Designing a minibinder against an archaeal 5'-deoxynucleotidase

A glutamate stands out on one helix of this target, an archaeal 5'-deoxynucleotidase, its negative charge set beside a patch of nonpolar side chains. A 66-residue helical minibinder is modelled against that surface.

Target sequence: MTNSNLRDLVKFFETTGRLKRTPRSGWVEVGIQKPESVADHTFRTSVLCMICSDLEDLDELKLLRMALVHDLPEAILGDLTPSRKTIGSKEEENVAMNQILSLLPKEQREKCMTDWNEYQEGKTREAKAVRQLEKLEMALQAKEYEEAGLTRQSLKRFIESADKAVVWPQLRILLSYILEERQQ

Starting binder: MTLRERKLVETHENITRIRELSAELGVPDAETARRVDRVYAALDRGDVELALVNAEFFVEFLRAKQ

Predicted starting complex, target first:
Amino acid sequence: MTNSNLRDLVKFFETTGRLKRTPRSGWVEVGIQKPESVADHTFRTSVLCMICSDLEDLDELKLLRMALVHDLPEAILGDLTPSRKTIGSKEEENVAMNQILSLLPKEQREKCMTDWNEYQEGKTREAKAVRQLEKLEMALQAKEYEEAGLTRQSLKRFIESADKAVVWPQLRILLSYILEERQQ
Amino acid sequence: MTLRERKLVETHENITRIRELSAELGVPDAETARRVDRVYAALDRGDVELALVNAEFFVEFLRAKQ
């Protein structure tokens, strides 16, 4: 490890820190005053991945790695809601991710790129799990905002998005308990 | 000029470059607006650092397509 590699690592860590200051745009759009950051979302998605990996006999480390890297391009691009995604925005995400990961030593760069590509392709059981768990996290966050009285607009669209995306039986059960306790 | 003010100036210069490169490349108006609106979203929140990073990224991205 050279001194220039260590300087690049610091830049990488600073870049990930930008996620702590990047608000989740979906909450901004519906008027949440102090919306969670992308990093807040990533943390709880990772907790869900860690705990729920046993429910579906999944590779815990792979889930955790994918959850941690899945929104890294937003450190450059900001958060983009699904309704605003285009073919051009997917290409932008790929280029942004390559720039961010170029700050890592080769071995970690390749591991992170592999994890991110697996998440993006969404074909493995692990990738499908992470995608559902991030929607579960969003539904839980929506419930918490409603219970705290922090919104004047309905958060129904976020609940509906989770309801459509979460399909595995055990994850459906978790979602049902989130929604059972929900207040509107 | 403060560092923040310099970043603001550079960000607005880069917005102009985004529009110019997009016109040269024939980028649809909707895509140009999407990119520019992302930069303004960061500026509207007061996040001048992200706004500049985002604008520089889009300029470099478009230049690579020339």

All structures and outcomes here are computed, so statements about binding describe modelled interfaces that no experiment has tested. The glutamate is the target's Glu92, and the binder faces it and its surroundings with helices 2 and 3. Each variant carries substitutions in the binder and is compared with the parent, the best design up to that point.

What does E49D, in helix 3, do to the starting design?

Prediction: Computed binding is about the same, and the parent stays. Glu49 forms salt bridges with the target's Arg18 and Arg21, while the shorter Asp49 makes no steady contact. These bridges apparently add little in this setting.

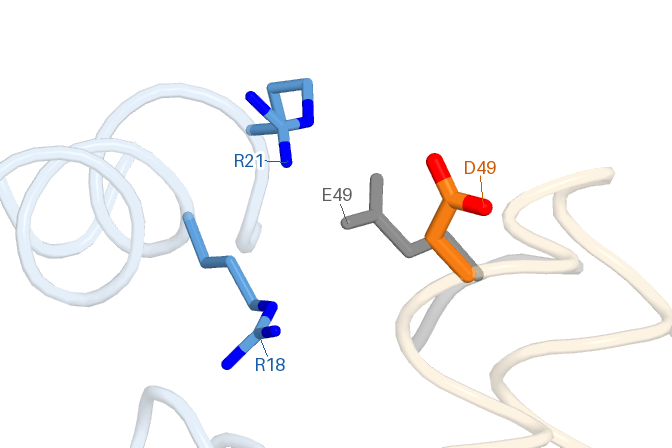
E49D beside target Arg18 and Arg21, with the old side chain gray, the new one orange and target residues blue. These views use one predicted model apiece and draw its polar contacts as dashes; the text follows the consensus of the predictions, so the two can differ.

How does the binder fare with K7Q in helix 1, D37W in helix 2 and L50H in helix 3?

Prediction: Predicted binding is stronger, and all three carry forward. Position 7 has no steady target contact before or after. Neither has Asp37, but Trp37 lies against the target's Arg84, as aromatic rings often do with arginine. Leu50 only grazes the target, whereas His50 packs against its Arg18, Ala75 and Ile76 and hydrogen-bonds to the backbone of its Glu74, Ala75 and Ile76. Fuller contact may explain the gain, though no single substitution can claim it.

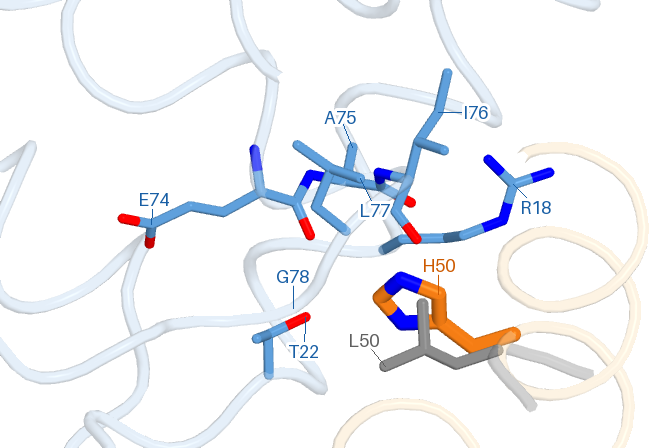
L50H among target Arg18, Glu74, Ala75 and Ile76.

What happens when E49D is paired with N54T, also in helix 3?

Prediction: Predicted affinity increases, and both join the parent. This time Asp49 keeps the salt bridges to the target's Arg18 and Arg21. Asn54 rests on target Leu77, having lost its original hydrogen bond to the Ile76 backbone, and Thr54 restores that bond. This is a plausible source of the gain, but N54T is never tested alone.

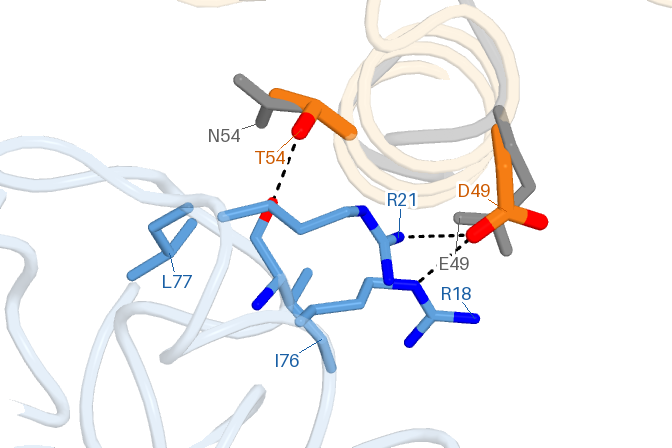
E49D and N54T with target Arg18, Arg21, Ile76 and Leu77.

What follows from F57Y and F61V, a turn apart on helix 3?

Prediction: Computed binding goes down sharply, so the parent stays. Phe57 nestles among the target's Ile76, Leu77, Glu92, Val95, Ala96 and Gln99. Tyr57 keeps much of this and hydrogen-bonds to the Glu92 backbone, but loses Gln99. Phe61 covers target Glu91, Glu92 and Val95, while Val61 has no lasting contact. A hydroxyl in a largely nonpolar pocket, the missing ring at 61, or both could be responsible.

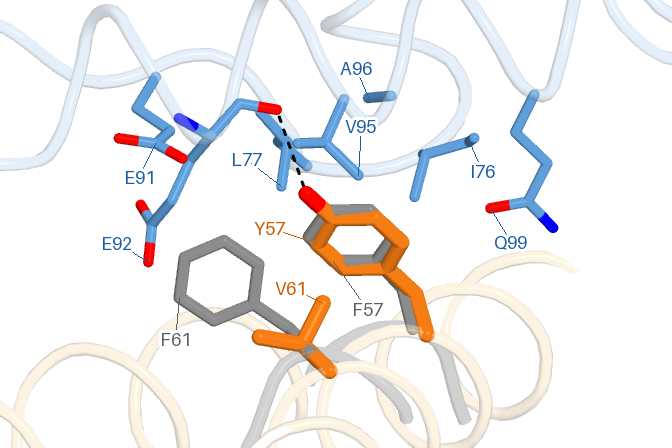
F57Y and F61V against target Ile76, Leu77, Glu91, Glu92 and Val95.

What is the effect of F57V alone?

Prediction: It is predicted to weaken binding greatly and is dropped. Val57 still touches the target's Ile76, Val95, Ala96 and Gln99, but no longer Leu77 or Glu92. Nonpolar character alone seems insufficient, and the pocket probably needs the size and shape of phenylalanine.

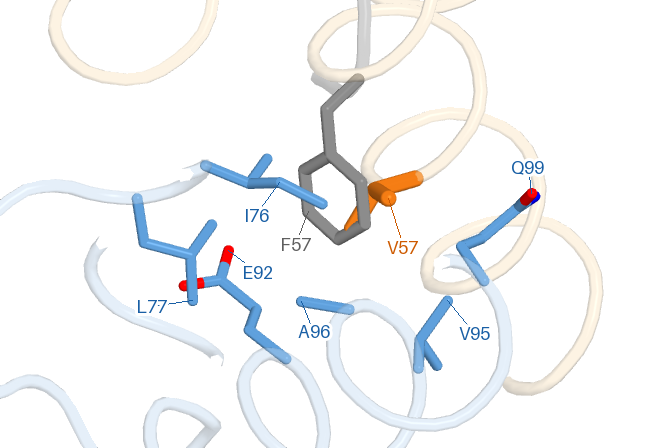
F57V among target Ile76, Leu77, Glu92, Val95, Ala96 and Gln99.

How do E31L and R38E in helix 2 combine with F58Y in helix 3?

Prediction: Predicted affinity is essentially unchanged, and none is kept. Leu31 removes a negative charge near the target's Glu92 but makes only glancing contact. Arg38 packs on target Leu77 and Leu80, bonds to the backbone of Leu77 and Gly78, and pairs with Glu92. Glu38 retains only the Leu80 contact and pairs with target Arg84 instead. Tyr58 keeps the packing of Phe58 on target Leu77 and Glu92 and adds a hydrogen bond to Glu92. Gains and losses may cancel.

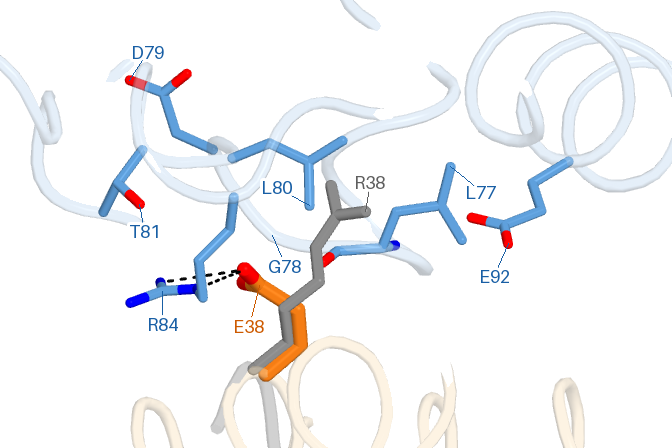
R38E near target Leu77, Leu80, Arg84 and Glu92.

What does H50I change in helix 3?

Prediction: Computed binding holds about level, and His50 stays. Ile50 packs against the target's Arg18 and Arg21, giving up the histidine's contacts with Thr22, Ala75 and Ile76 and its backbone hydrogen bonds. Those bonds appear dispensable, a caution against crediting them for the earlier gain.

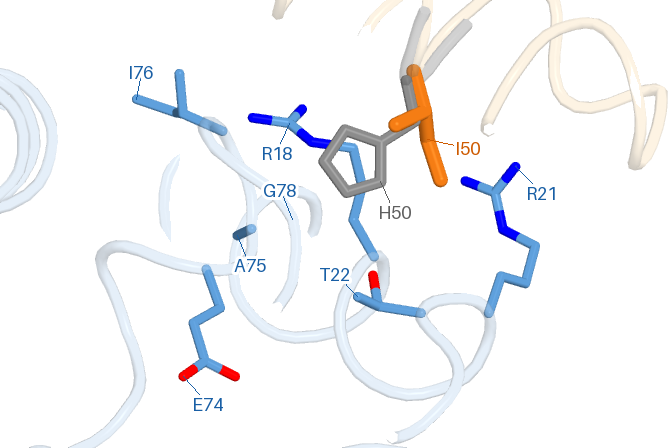
H50I with target Arg18, Arg21, Thr22, Glu74, Ala75 and Ile76.

What comes of R34K and R45A in helix 2, together with K65F in helix 3?

Prediction: The set is predicted to destabilize the complex and is discarded. Arg34 forms a salt bridge with the target's Glu92. Lys34 loses it, lying against target Arg84 and Thr86 and bonding to the Lys85 backbone. Ala45 still touches target Pro23 but lacks the hydrogen bond from Arg45 to the Arg21 backbone. Phe65 merely brushes target Glu91, the salt-bridge partner of Lys65. Any of these polar losses could contribute.

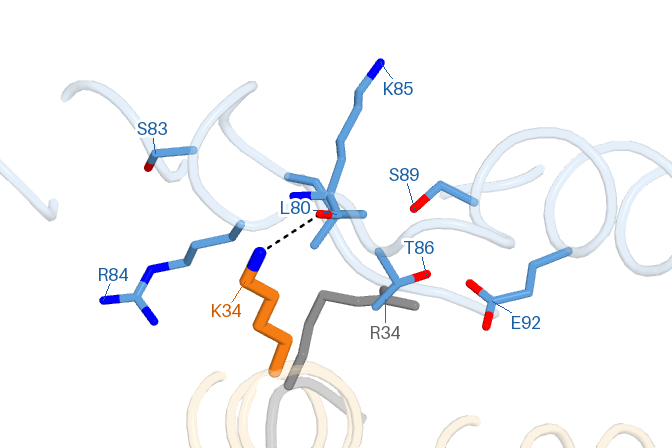
R34K near target Arg84, Lys85, Thr86 and Glu92.

What about R35K in helix 2 with D47L in the loop that follows it?

Prediction: Predicted binding is weaker, and the parent stands. Lys35 preserves the salt bridge from Arg35 to the target's Glu92. Leu47 touches target Arg21 but cannot pair with its charge as Asp47 does, and the binder's Asp49 also loses its bridge to target Arg18. Poorer charge matching here is a reasonable suspect, though R35K cannot be cleared.

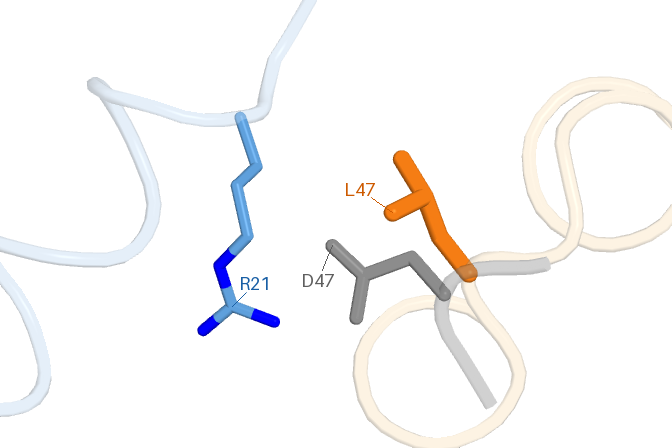
D47L beside target Arg21.

How does R38M, in helix 2, compare with the parent?

Prediction: Computed binding goes up, and Met38 is carried forward. It gives up the arginine's backbone hydrogen bonds and salt bridge to the target's Glu92, but keeps the packing on target Leu77 and Leu80. The binder's Trp37 now reaches Leu80 too. A flexible nonpolar chain probably suits these leucines better than a charged one, especially as the binder's Arg34 and Arg35 already pair with Glu92.

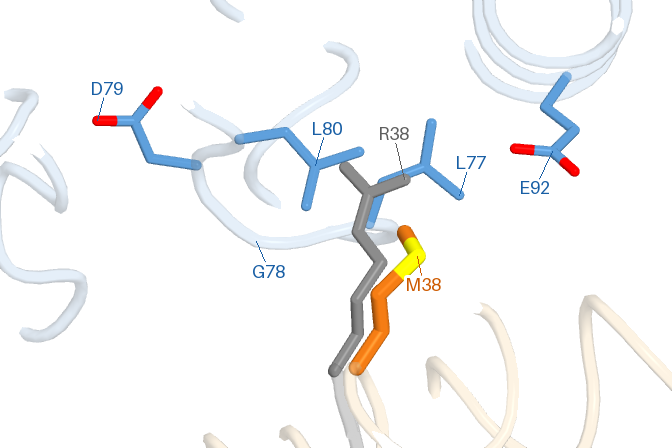
R38M with target Leu77, Gly78, Leu80 and Glu92.

What does R35N do on the same helix?

Prediction: Predicted affinity decreases, so Arg35 remains. The short, neutral Asn35 hardly reaches the target's Glu92, and the salt bridge disappears. The binder's Glu31 also loses target Thr86, and its Trp37 loses target Leu80. Position 35 seems to need both length and positive charge.

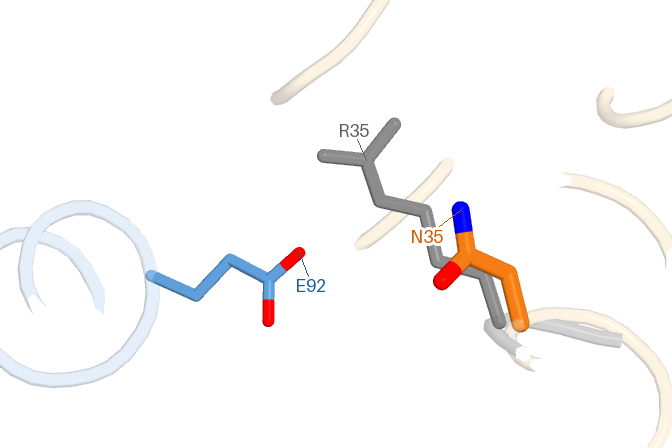
R35N beside target Glu92.

What is the result of K65R, near the end of helix 3?

Prediction: There is no appreciable change in predicted binding, and Lys65 stays. Lysine and arginine each form a salt bridge with the target's Glu91, suggesting that either will serve.

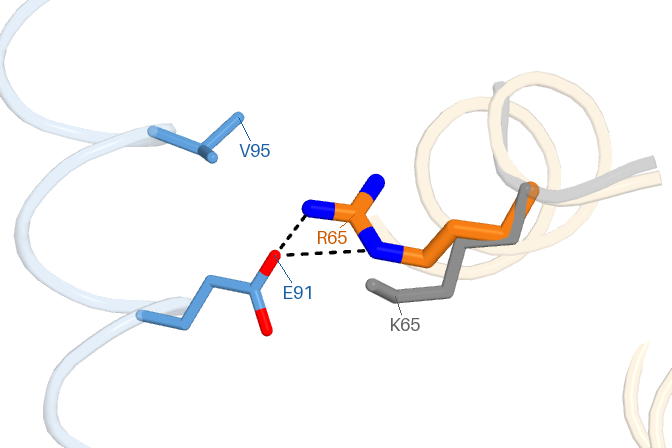
K65R near target Glu91 and Val95.

How does the binder respond to F57K and K65Q in helix 3?

Prediction: Predicted binding is far weaker, and both are dropped. The variant cannot be placed on the target with confidence, so its contacts are unknown. Putting a charge in the largely nonpolar pocket of Phe57 is probably costly, but Gln65 also removes the charge that pairs with target Glu91, and the effects cannot be separated.

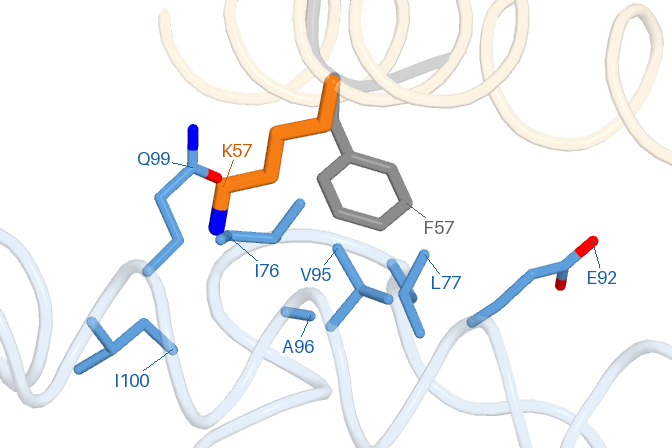
F57K laid onto the parent's pose, among target Ile76, Leu77, Val95, Ala96 and Gln99.

What happens with R34Q and R45I in helix 2?

Prediction: Computed binding goes down steeply, leaving the parent in place. Gln34 lies against the target's Arg84, without the arginine's Thr86 contact or Glu92 salt bridge. Ile45 keeps target Pro23 but loses the hydrogen bond to the Arg21 backbone. Both positions change at once, so their shares are uncertain.

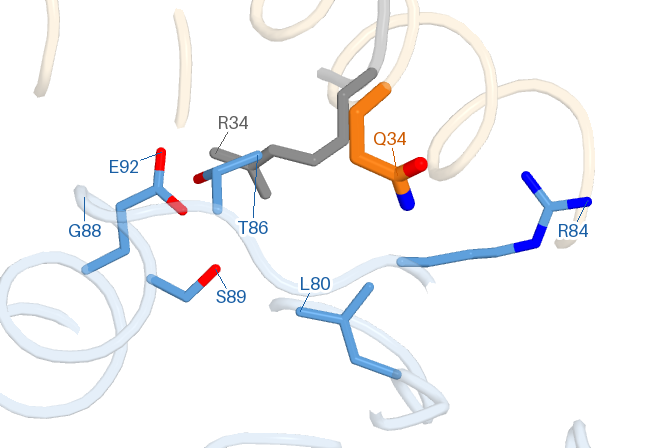
R34Q near target Arg84, Thr86 and Glu92.

What does R34A do by itself?

Prediction: It is predicted to destabilize the complex severely and is not kept. No reliable bound arrangement emerges. Alanine cannot reproduce the reach of Arg34 to the target's Thr86 and Glu92. Since Lys34 and Gln34 also miss Glu92 in variants with weaker predicted binding, that salt bridge is likely an anchor.

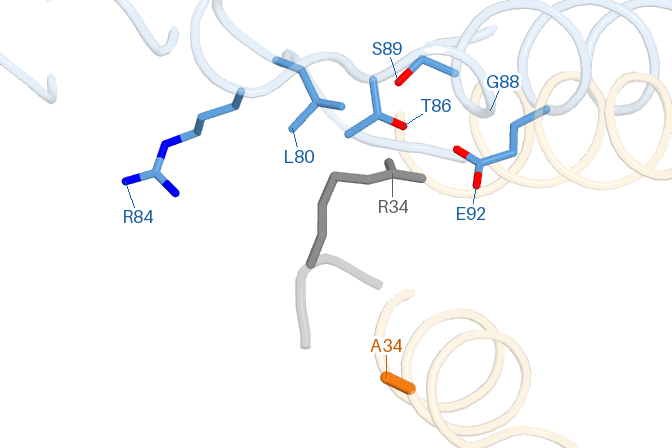
R34A laid onto the parent's pose, near target Arg84, Thr86 and Glu92.

The best design overall carries K7Q, D37W, R38M, E49D, L50H and N54T. Its modelled interface is confident, and its predicted binding is far stronger than that of the starting design.

Final binder: MTLRERQLVETHENITRIRELSAELGVPDAETARRVWMVYAALDRGDVDHALVTAEFFVEFLRAKQ

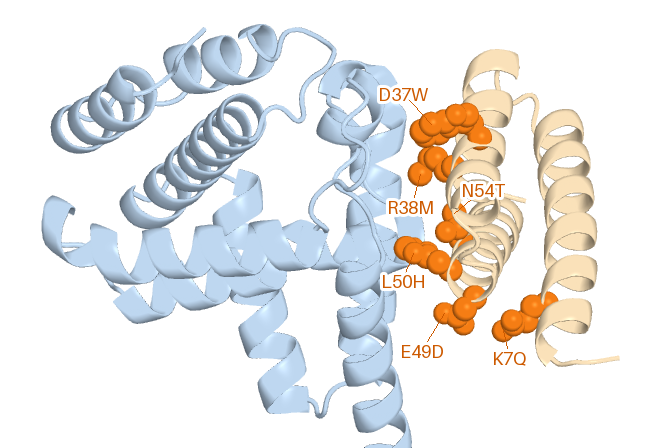
The whole final complex, with the target pale blue, the binder pale orange and side chains that differ from the start as orange spheres.

For this target, the predictions favor two anchors on the binder: Phe57 filling the pocket around the target's Ile76, Leu77, Val95 and Ala96, and Arg34 reaching the target's Glu92, supported by a long positive side chain at 35. They also favor nonpolar Met38 against target Leu77 and Leu80.

With less certainty, because the evidence comes from combined substitutions, they favor binder Trp37 against target Arg84, acidic residues at 47 and 49 facing target Arg21 and Arg18, Arg45 and Thr54 bonding to the target backbone, and an aromatic ring at 61. Position 50 accepts histidine or isoleucine, and 65 accepts lysine or arginine opposite target Glu91. The changes to avoid are shrinking Phe57, replacing Arg34 and neutralizing position 35, and probably also putting a polar or charged group at 57.